Student: The target is an ABM domain-containing protein from Alphaproteobacteria: MESLKNITILRARPGLEEVLGRELERLVQPCRAAIGCLQYRVHKSEDEAGVWCIYETWRSRQDLRDNLRHARMEGYFNVLRHLAEPKFELLTFSEVSTLPAASNVTRPARWRSLPHSTRAQAHRPT

The starting nanobody, numbered sequentially, is: QVQLVESGGGLVQPGGSLRLSCVASGFTFNNAHINWFRQAPGKEREFVAGVLTVYNVTYYADSVKGRFTVSRDDAKNTVYLQMNSLKPEDTGVYYCKRIDRDTYEILWGQGTQVTVSS

Modelled complex:
């Protein structure tokens, strides 16, 4: 089974935009130390103040469930409910793309090459 | 070894005021998330107010905003809940809860009774 990806998007309550981010960051090291955690990263939205994203990679769904059931998570979620809006997005994915072998990976020569450049980016949103 | 003790509850008329205290022993409040909860008979505990002490950020349930204020006295290792304009629906047992910011361990106090009645 491929590793499990989990994405959580949270929106801070008004006035708590940076406080939410600081409290999300504090869980990074405990979660990275959890059994089966492969990645755990907190991201700040560049487009909307107070929007934060947690990107996680887990060895298995069971390892993710075990982390969510860890005693610390009750206290952590109790903190977050007062810092973030109650509506949040939590999405779990399995990768379906084919990966190159890790030993053969080279850095791309250019990341910003766009084969088709007719996006509506002069028009606002994606 | 670590404890929270609430005090300051009592009987008060509608429109009156009370100040609750939550005293910590075995730890300090300076690295904690301190919340007040209340429980009316036959109901679940509900959040009232709290403070994230490291930033001195306070937050309140909608039902108490503008009437209740959280404050603290670090020298006494105490968090206060000032309750003004009390209503009969504020009646219940009030609990202090601490969430440690390093471990996220939860500690509850024993509760103090608040009764708002004519």
């Amino acid at each position: 089974m491929e590793s499990l990806k989990n994405i959580t998007i949270l929106r801070a309550r008004p006035g708590l935009e940076e406080v939410l981010g600081r409290e999300l960051e504090r869980l990074v090291q405990p979660c990275r130390a959890a059994i089966g955690c492969l990645q755990y990263r907190v991201h700040k939205s560049e487009d909307e103040a107070g929007v934060w994203c947690i990107y996680e990679t887990w060895r298995s769904r069971q390892d993710l469930r075990d982390n969510l059931r860890h005693a610390r998570m009750e206290g952590y979620f109790n903190v977050l409910r007062h810092l973030a809006e109650p509506k949040f997005e939590l999405l779990t994915f399995s990768e379906v793309s084919t990966l190159p072998a890790a030993s053969n990976v080279t850095r791309p020569a250019r990341w910003r090459s766009l084969p088709h450049s007719t996006r509506a980016q002069a028009h606002r949103p994606t | 070894q670590v404890q929270l003790v609430e005090s300051g509850g009592g009987l008060v008329q509608p429109g009156g005021s009370l100040r609750l205290s939550c005293v910590a022993s075995g730890f300090t409040f300076n690295n904690a998330h301190i919340n007040w909860f209340r429980q009316a008979p036959g109901k679940e505990r509900e959040f009232v107010a709290g403070v994230l002490t490291v930033y001195n950020v306070t937050y309140y349930a909608d039902s108490v905003k503008g009437r209740f204020t959280v404050s603290r006295d670090d020298a006494k290792n105490t968090v206060y809940l000032q309750m003004n304009s009390l209503k009969p629906e504020d009646t219940g047992v009030y609990y202090c809860k601490r969430i440690d910011r390093d471990t996220y361990e939860i500690l509850w106090g024993q509760g103090t009774q608040v009764t708002v009645s004519s």

Tutor: All structures and binding changes here are computed, not measured.

Student: Binder L52 rests against target E23, while Y55 contacts target V19, R22 and E23, hydrogen bonding to the last. What is the expected effect of L52I+Y55K?

Tutor: It is expected to diminish binding greatly, with no reliable pose. Lysine may suit the nearby positive R22 poorly, but either mutation could be responsible.

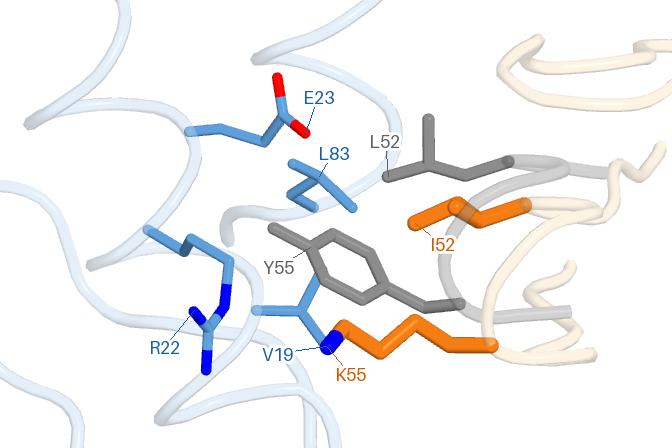
L52I+Y55K, old side chains gray and new orange, with target V19, R22, E23 and L83 in blue. Throughout, dashed lines are the polar contacts of just the one model drawn; only those that persist from model to model count as bonds in the text.

Student: How does Y55D alone, replacing that same tyrosine, affect the bound state?

Tutor: The modelled bound state is strongly destabilised. No dependable pose emerges, perhaps because this design needs the ring's packing.

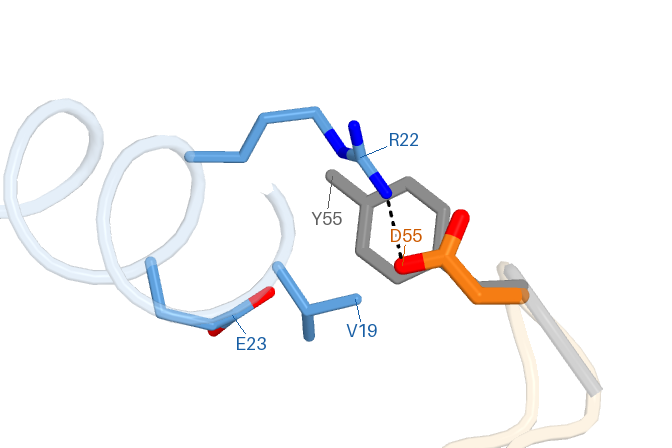
Y55D beside target V19, R22 and E23.

Student: Binder R101 forms a salt bridge with target E23, and packing and a backbone hydrogen bond with target R26, despite their like charges. Binder T103 grazes target R72. Which way would R101Y+T103Y move binding?

Tutor: Sharply downward, by prediction. The placement is uncertain, though losing the salt bridge is a plausible cause.

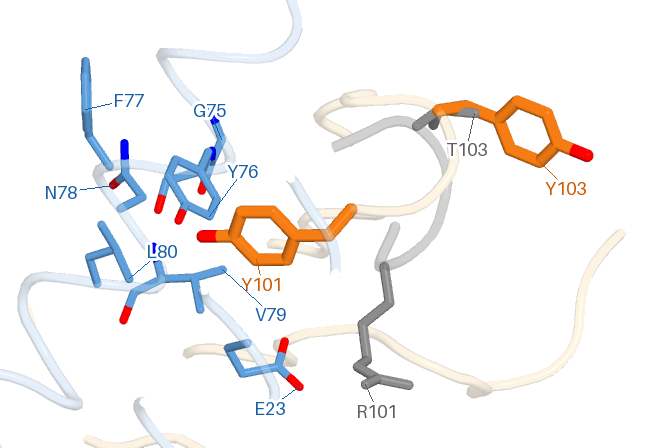
R101Y+T103Y overlaid on the earlier pose, near target E23, Y76 and V79.

Student: Binder N35 only brushes target H82. Would N35T+R101W, again replacing the arginine, lose grip?

Tutor: Yes, its predicted grip loosens greatly, leaving no trustworthy pose. Tryptophan offers bulk but cannot pair charges with target E23.

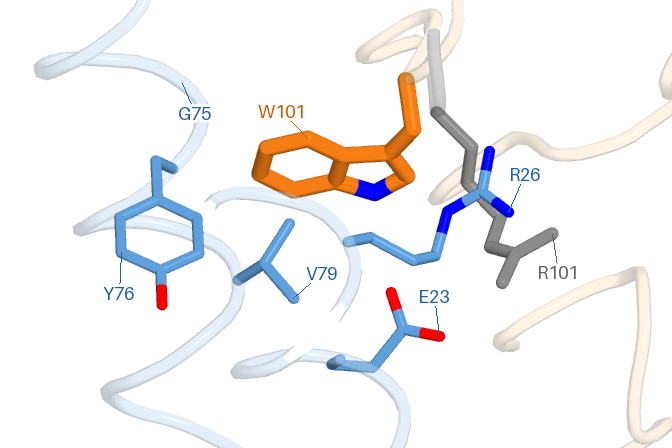
R101W overlaid on the earlier pose, near target E23 and R26.

Student: Binder H33 lies against target V79. Verdict on changing it along with the arginine, in H33L+R101L?

Tutor: Highly detrimental in the model, and the contacts are unresolved. Leucine presumably cannot replace arginine's polar interactions.

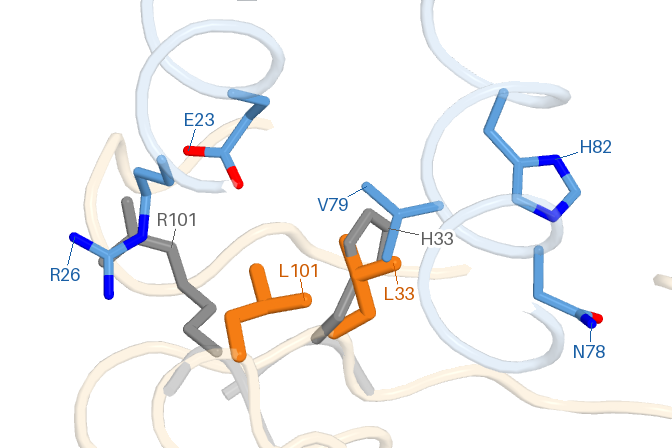
H33L+R101L overlaid on the earlier pose, near target E23, R26 and V79.

Student: Binder Y104 nestles among target L27, R72, G75 and Y76, and L52 meets target E23. Is L52N+Y104V bad news?

Tutor: Yes, very bad news for predicted binding. No clear pose remains. Valine is probably too short to span that patch, though L52N may contribute.

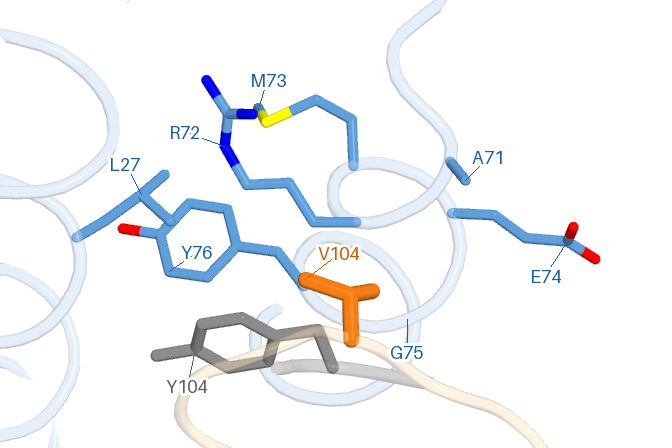
Y104V overlaid on the earlier pose, near target L27, R72, G75 and Y76.

Student: What should we expect from L52Y+R101Y, replacing two residues that touch target E23?

Tutor: Much weaker binding is expected, without a settled pose. The candidates lacking R101 all point toward its importance, although each carries a second mutation.

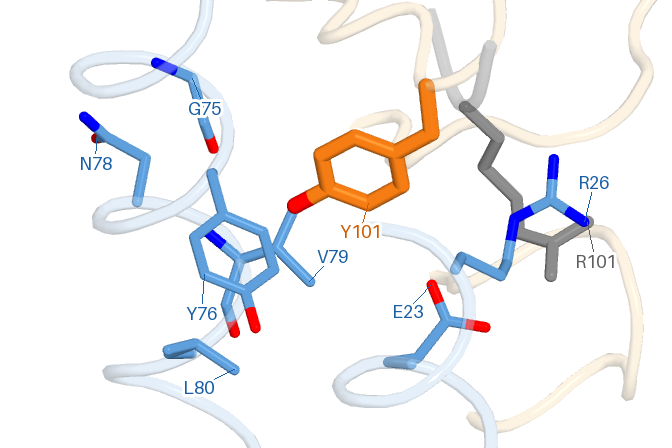
R101Y overlaid on the earlier pose, near target E23, R26 and Y76.

Student: Binder N31 skims target R26. What does N31R do to the bound state?

Tutor: The computed bound state is essentially unaltered. R31 makes no lasting target contact, which may explain why. The starting sequence remains the working design.

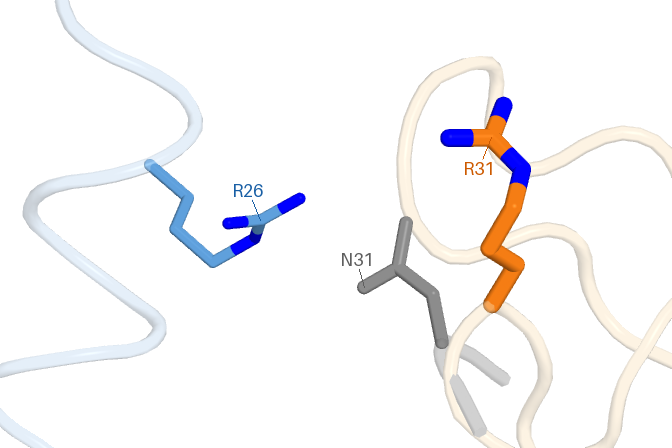
N31R beside target R26.

Student: In what direction would H33I, at the contact with target V79, move binding?

Tutor: Downward, the prediction says. The pose is unreliable, but branched isoleucine may fit badly there.

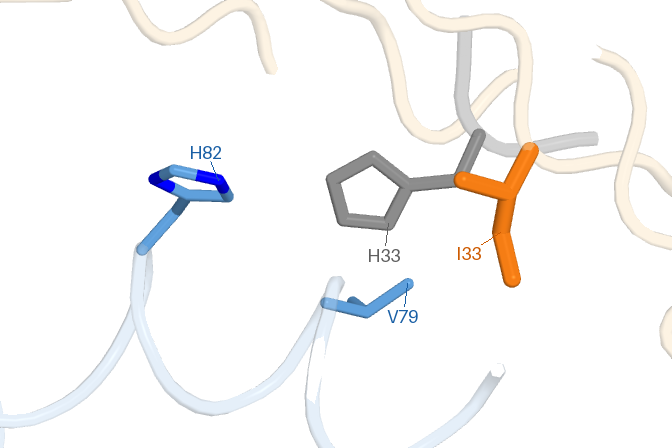
H33I beside target V79 and H82.

Student: Binder Y59 leans on target H82. Would Y59W loosen the grip?

Tutor: No, the modelled grip stays about the same. W59 contacts target H82 and L83 and hydrogen bonds to the H82 backbone. The extra contacts bring no evident gain, and the mutation is not kept.

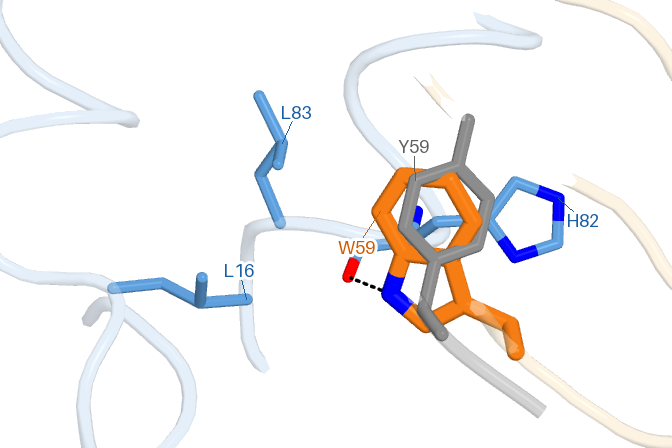
Y59W beside target L16, H82 and L83.

Student: Binder D102 forms a salt bridge with target R26, which N31 hardly reaches. Verdict on N31D+D102A?

Tutor: Predicted to be beneficial, so this becomes the working design. D31 has no stable target contact, and A102 merely grazes R26. With a salt bridge gone, the contacts don't explain the gain.

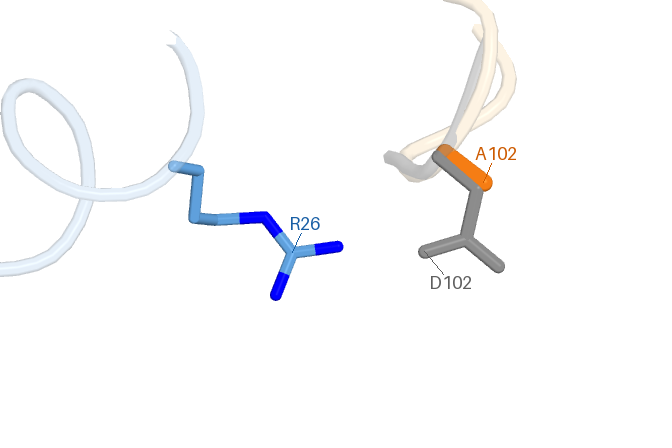
D102A beside target R26.

Student: Binder H33 touches target V79, while V54 has no steady target partner. Is H33S+V54P bad news?

Tutor: No, it's good news for computed binding, and both join the working design. S33 just brushes V79, P54 has no lasting contact, and binder L52 now reaches V79. A smaller side chain or stiffer loop might help, but their effects can't be separated.

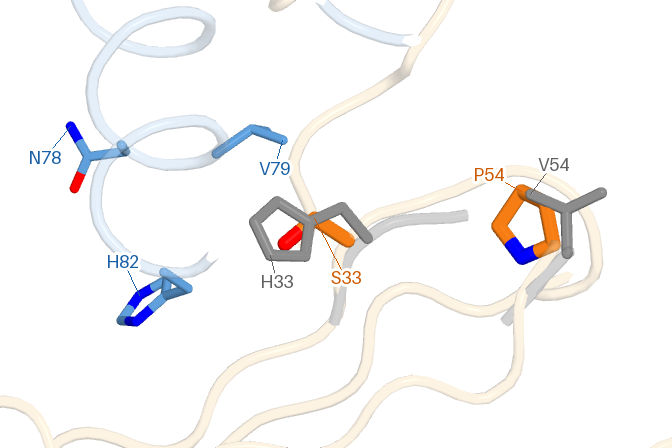
H33S+V54P with target N78, V79 and H82.

Student: Binder Y55 and R101 both make polar contacts with target E23. What is the expected effect of Y55N+R101I?

Tutor: It is expected to diminish binding severely. No credible pose results, possibly because both interactions are disturbed together.

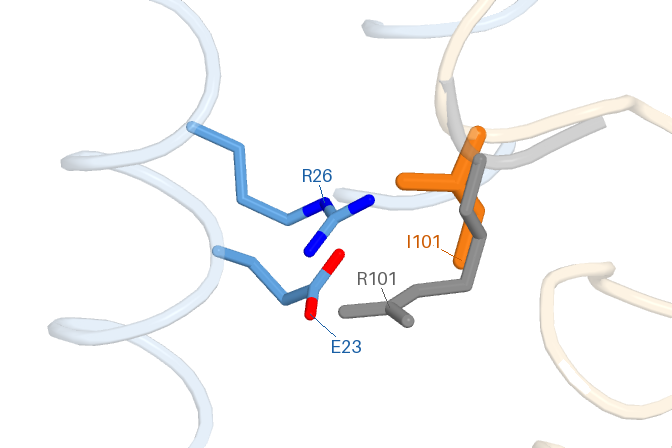
R101I overlaid on the earlier pose, near target E23 and R26.

Student: Binder Y55 still meets target V19, R22 and E23, and A102 skims target R26. How does Y55F+A102I affect the bound state?

Tutor: It is greatly destabilised in the model. F55 keeps V19 and R22 but loses E23, as does binder L52, while I102 scarcely meets R26. Removing the hydroxyl without a replacement polar contact may hurt, as might isoleucine's bulk.

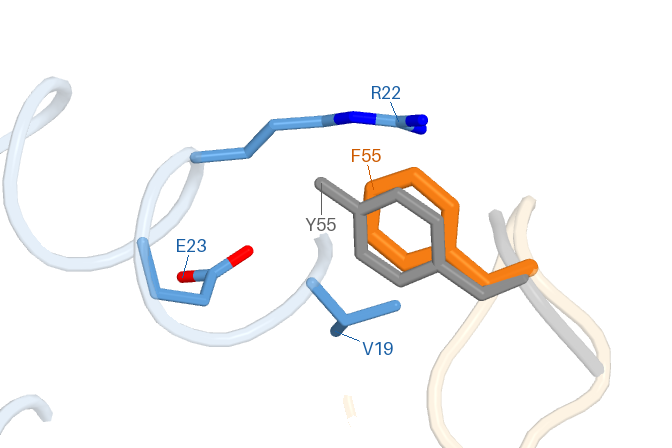
Y55F beside target V19, R22 and E23.

Student: Which way would Y55D move binding in the present working design, replacing the tyrosine on those three target residues?

Tutor: Upward, by prediction, and it is kept. D55 forms a salt bridge with target R22, and binder D31 gains one with target R26. Binder Y104 adds a hydrogen bond to target E23 and packing against R26, while L52 leaves target E23 and V79. The same mutation fared far worse in the starting design, so the intervening changes probably allow a different fit.

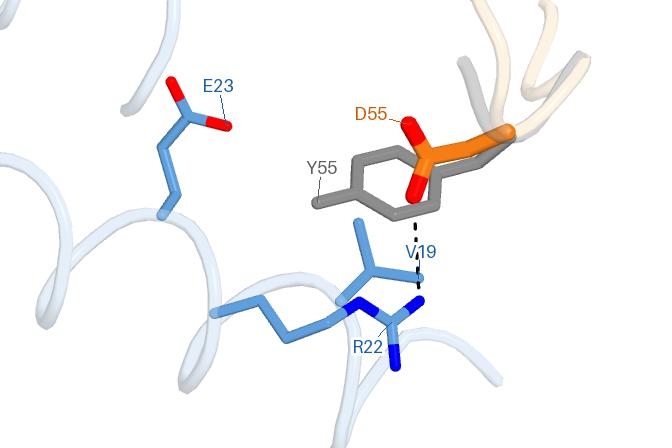
Y55D with target V19, R22 and E23.

Student: Which design is best overall?

Tutor: The one carrying N31D+H33S+V54P+Y55D+D102A, predicted to bind far better than the start, with a confidently modelled interface: QVQLVESGGGLVQPGGSLRLSCVASGFTFNDASINWFRQAPGKEREFVAGVLTPDNVTYYADSVKGRFTVSRDDAKNTVYLQMNSLKPEDTGVYYCKRIDRATYEILWGQGTQVTVSS

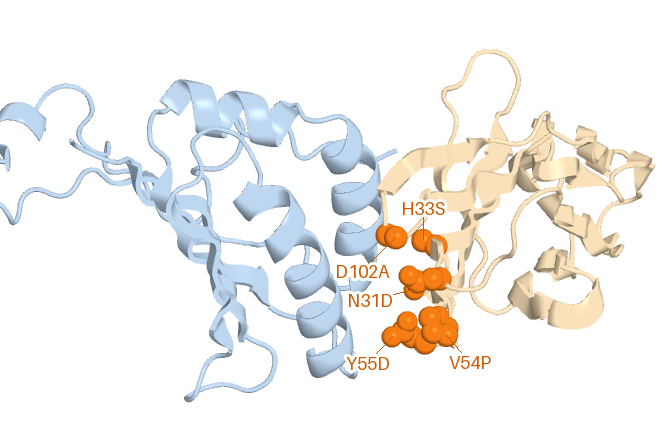
The final complex, target pale blue and binder pale orange, with mutated side chains as orange spheres.

Student: What does this target want from a binder?

Tutor: The predictions favor complementary charges along its helix: binder D55 for target R22, R101 for E23, and D31 for R26. They also favor a large aromatic at binder 104, where tyrosine spans target L27 and Y76 and hydrogen bonds to E23.

Hydrophobic side chains supply further packing. Binder F47 and Y59 meet target H82, L52 meets L83, V57 covers L16 and V19, and I99 and I106 lie against G75. Binder K97 adds a hydrogen bond to target N78. Most of these supporting positions are untested.

Small residues at binder 33 and 102 and proline at 54 are favored in combination. The predictions discourage replacing R101, shrinking Y104 or putting isoleucine at 33, though only the last is tested alone. Aspartate at 55 is favored only with the other retained mutations in place.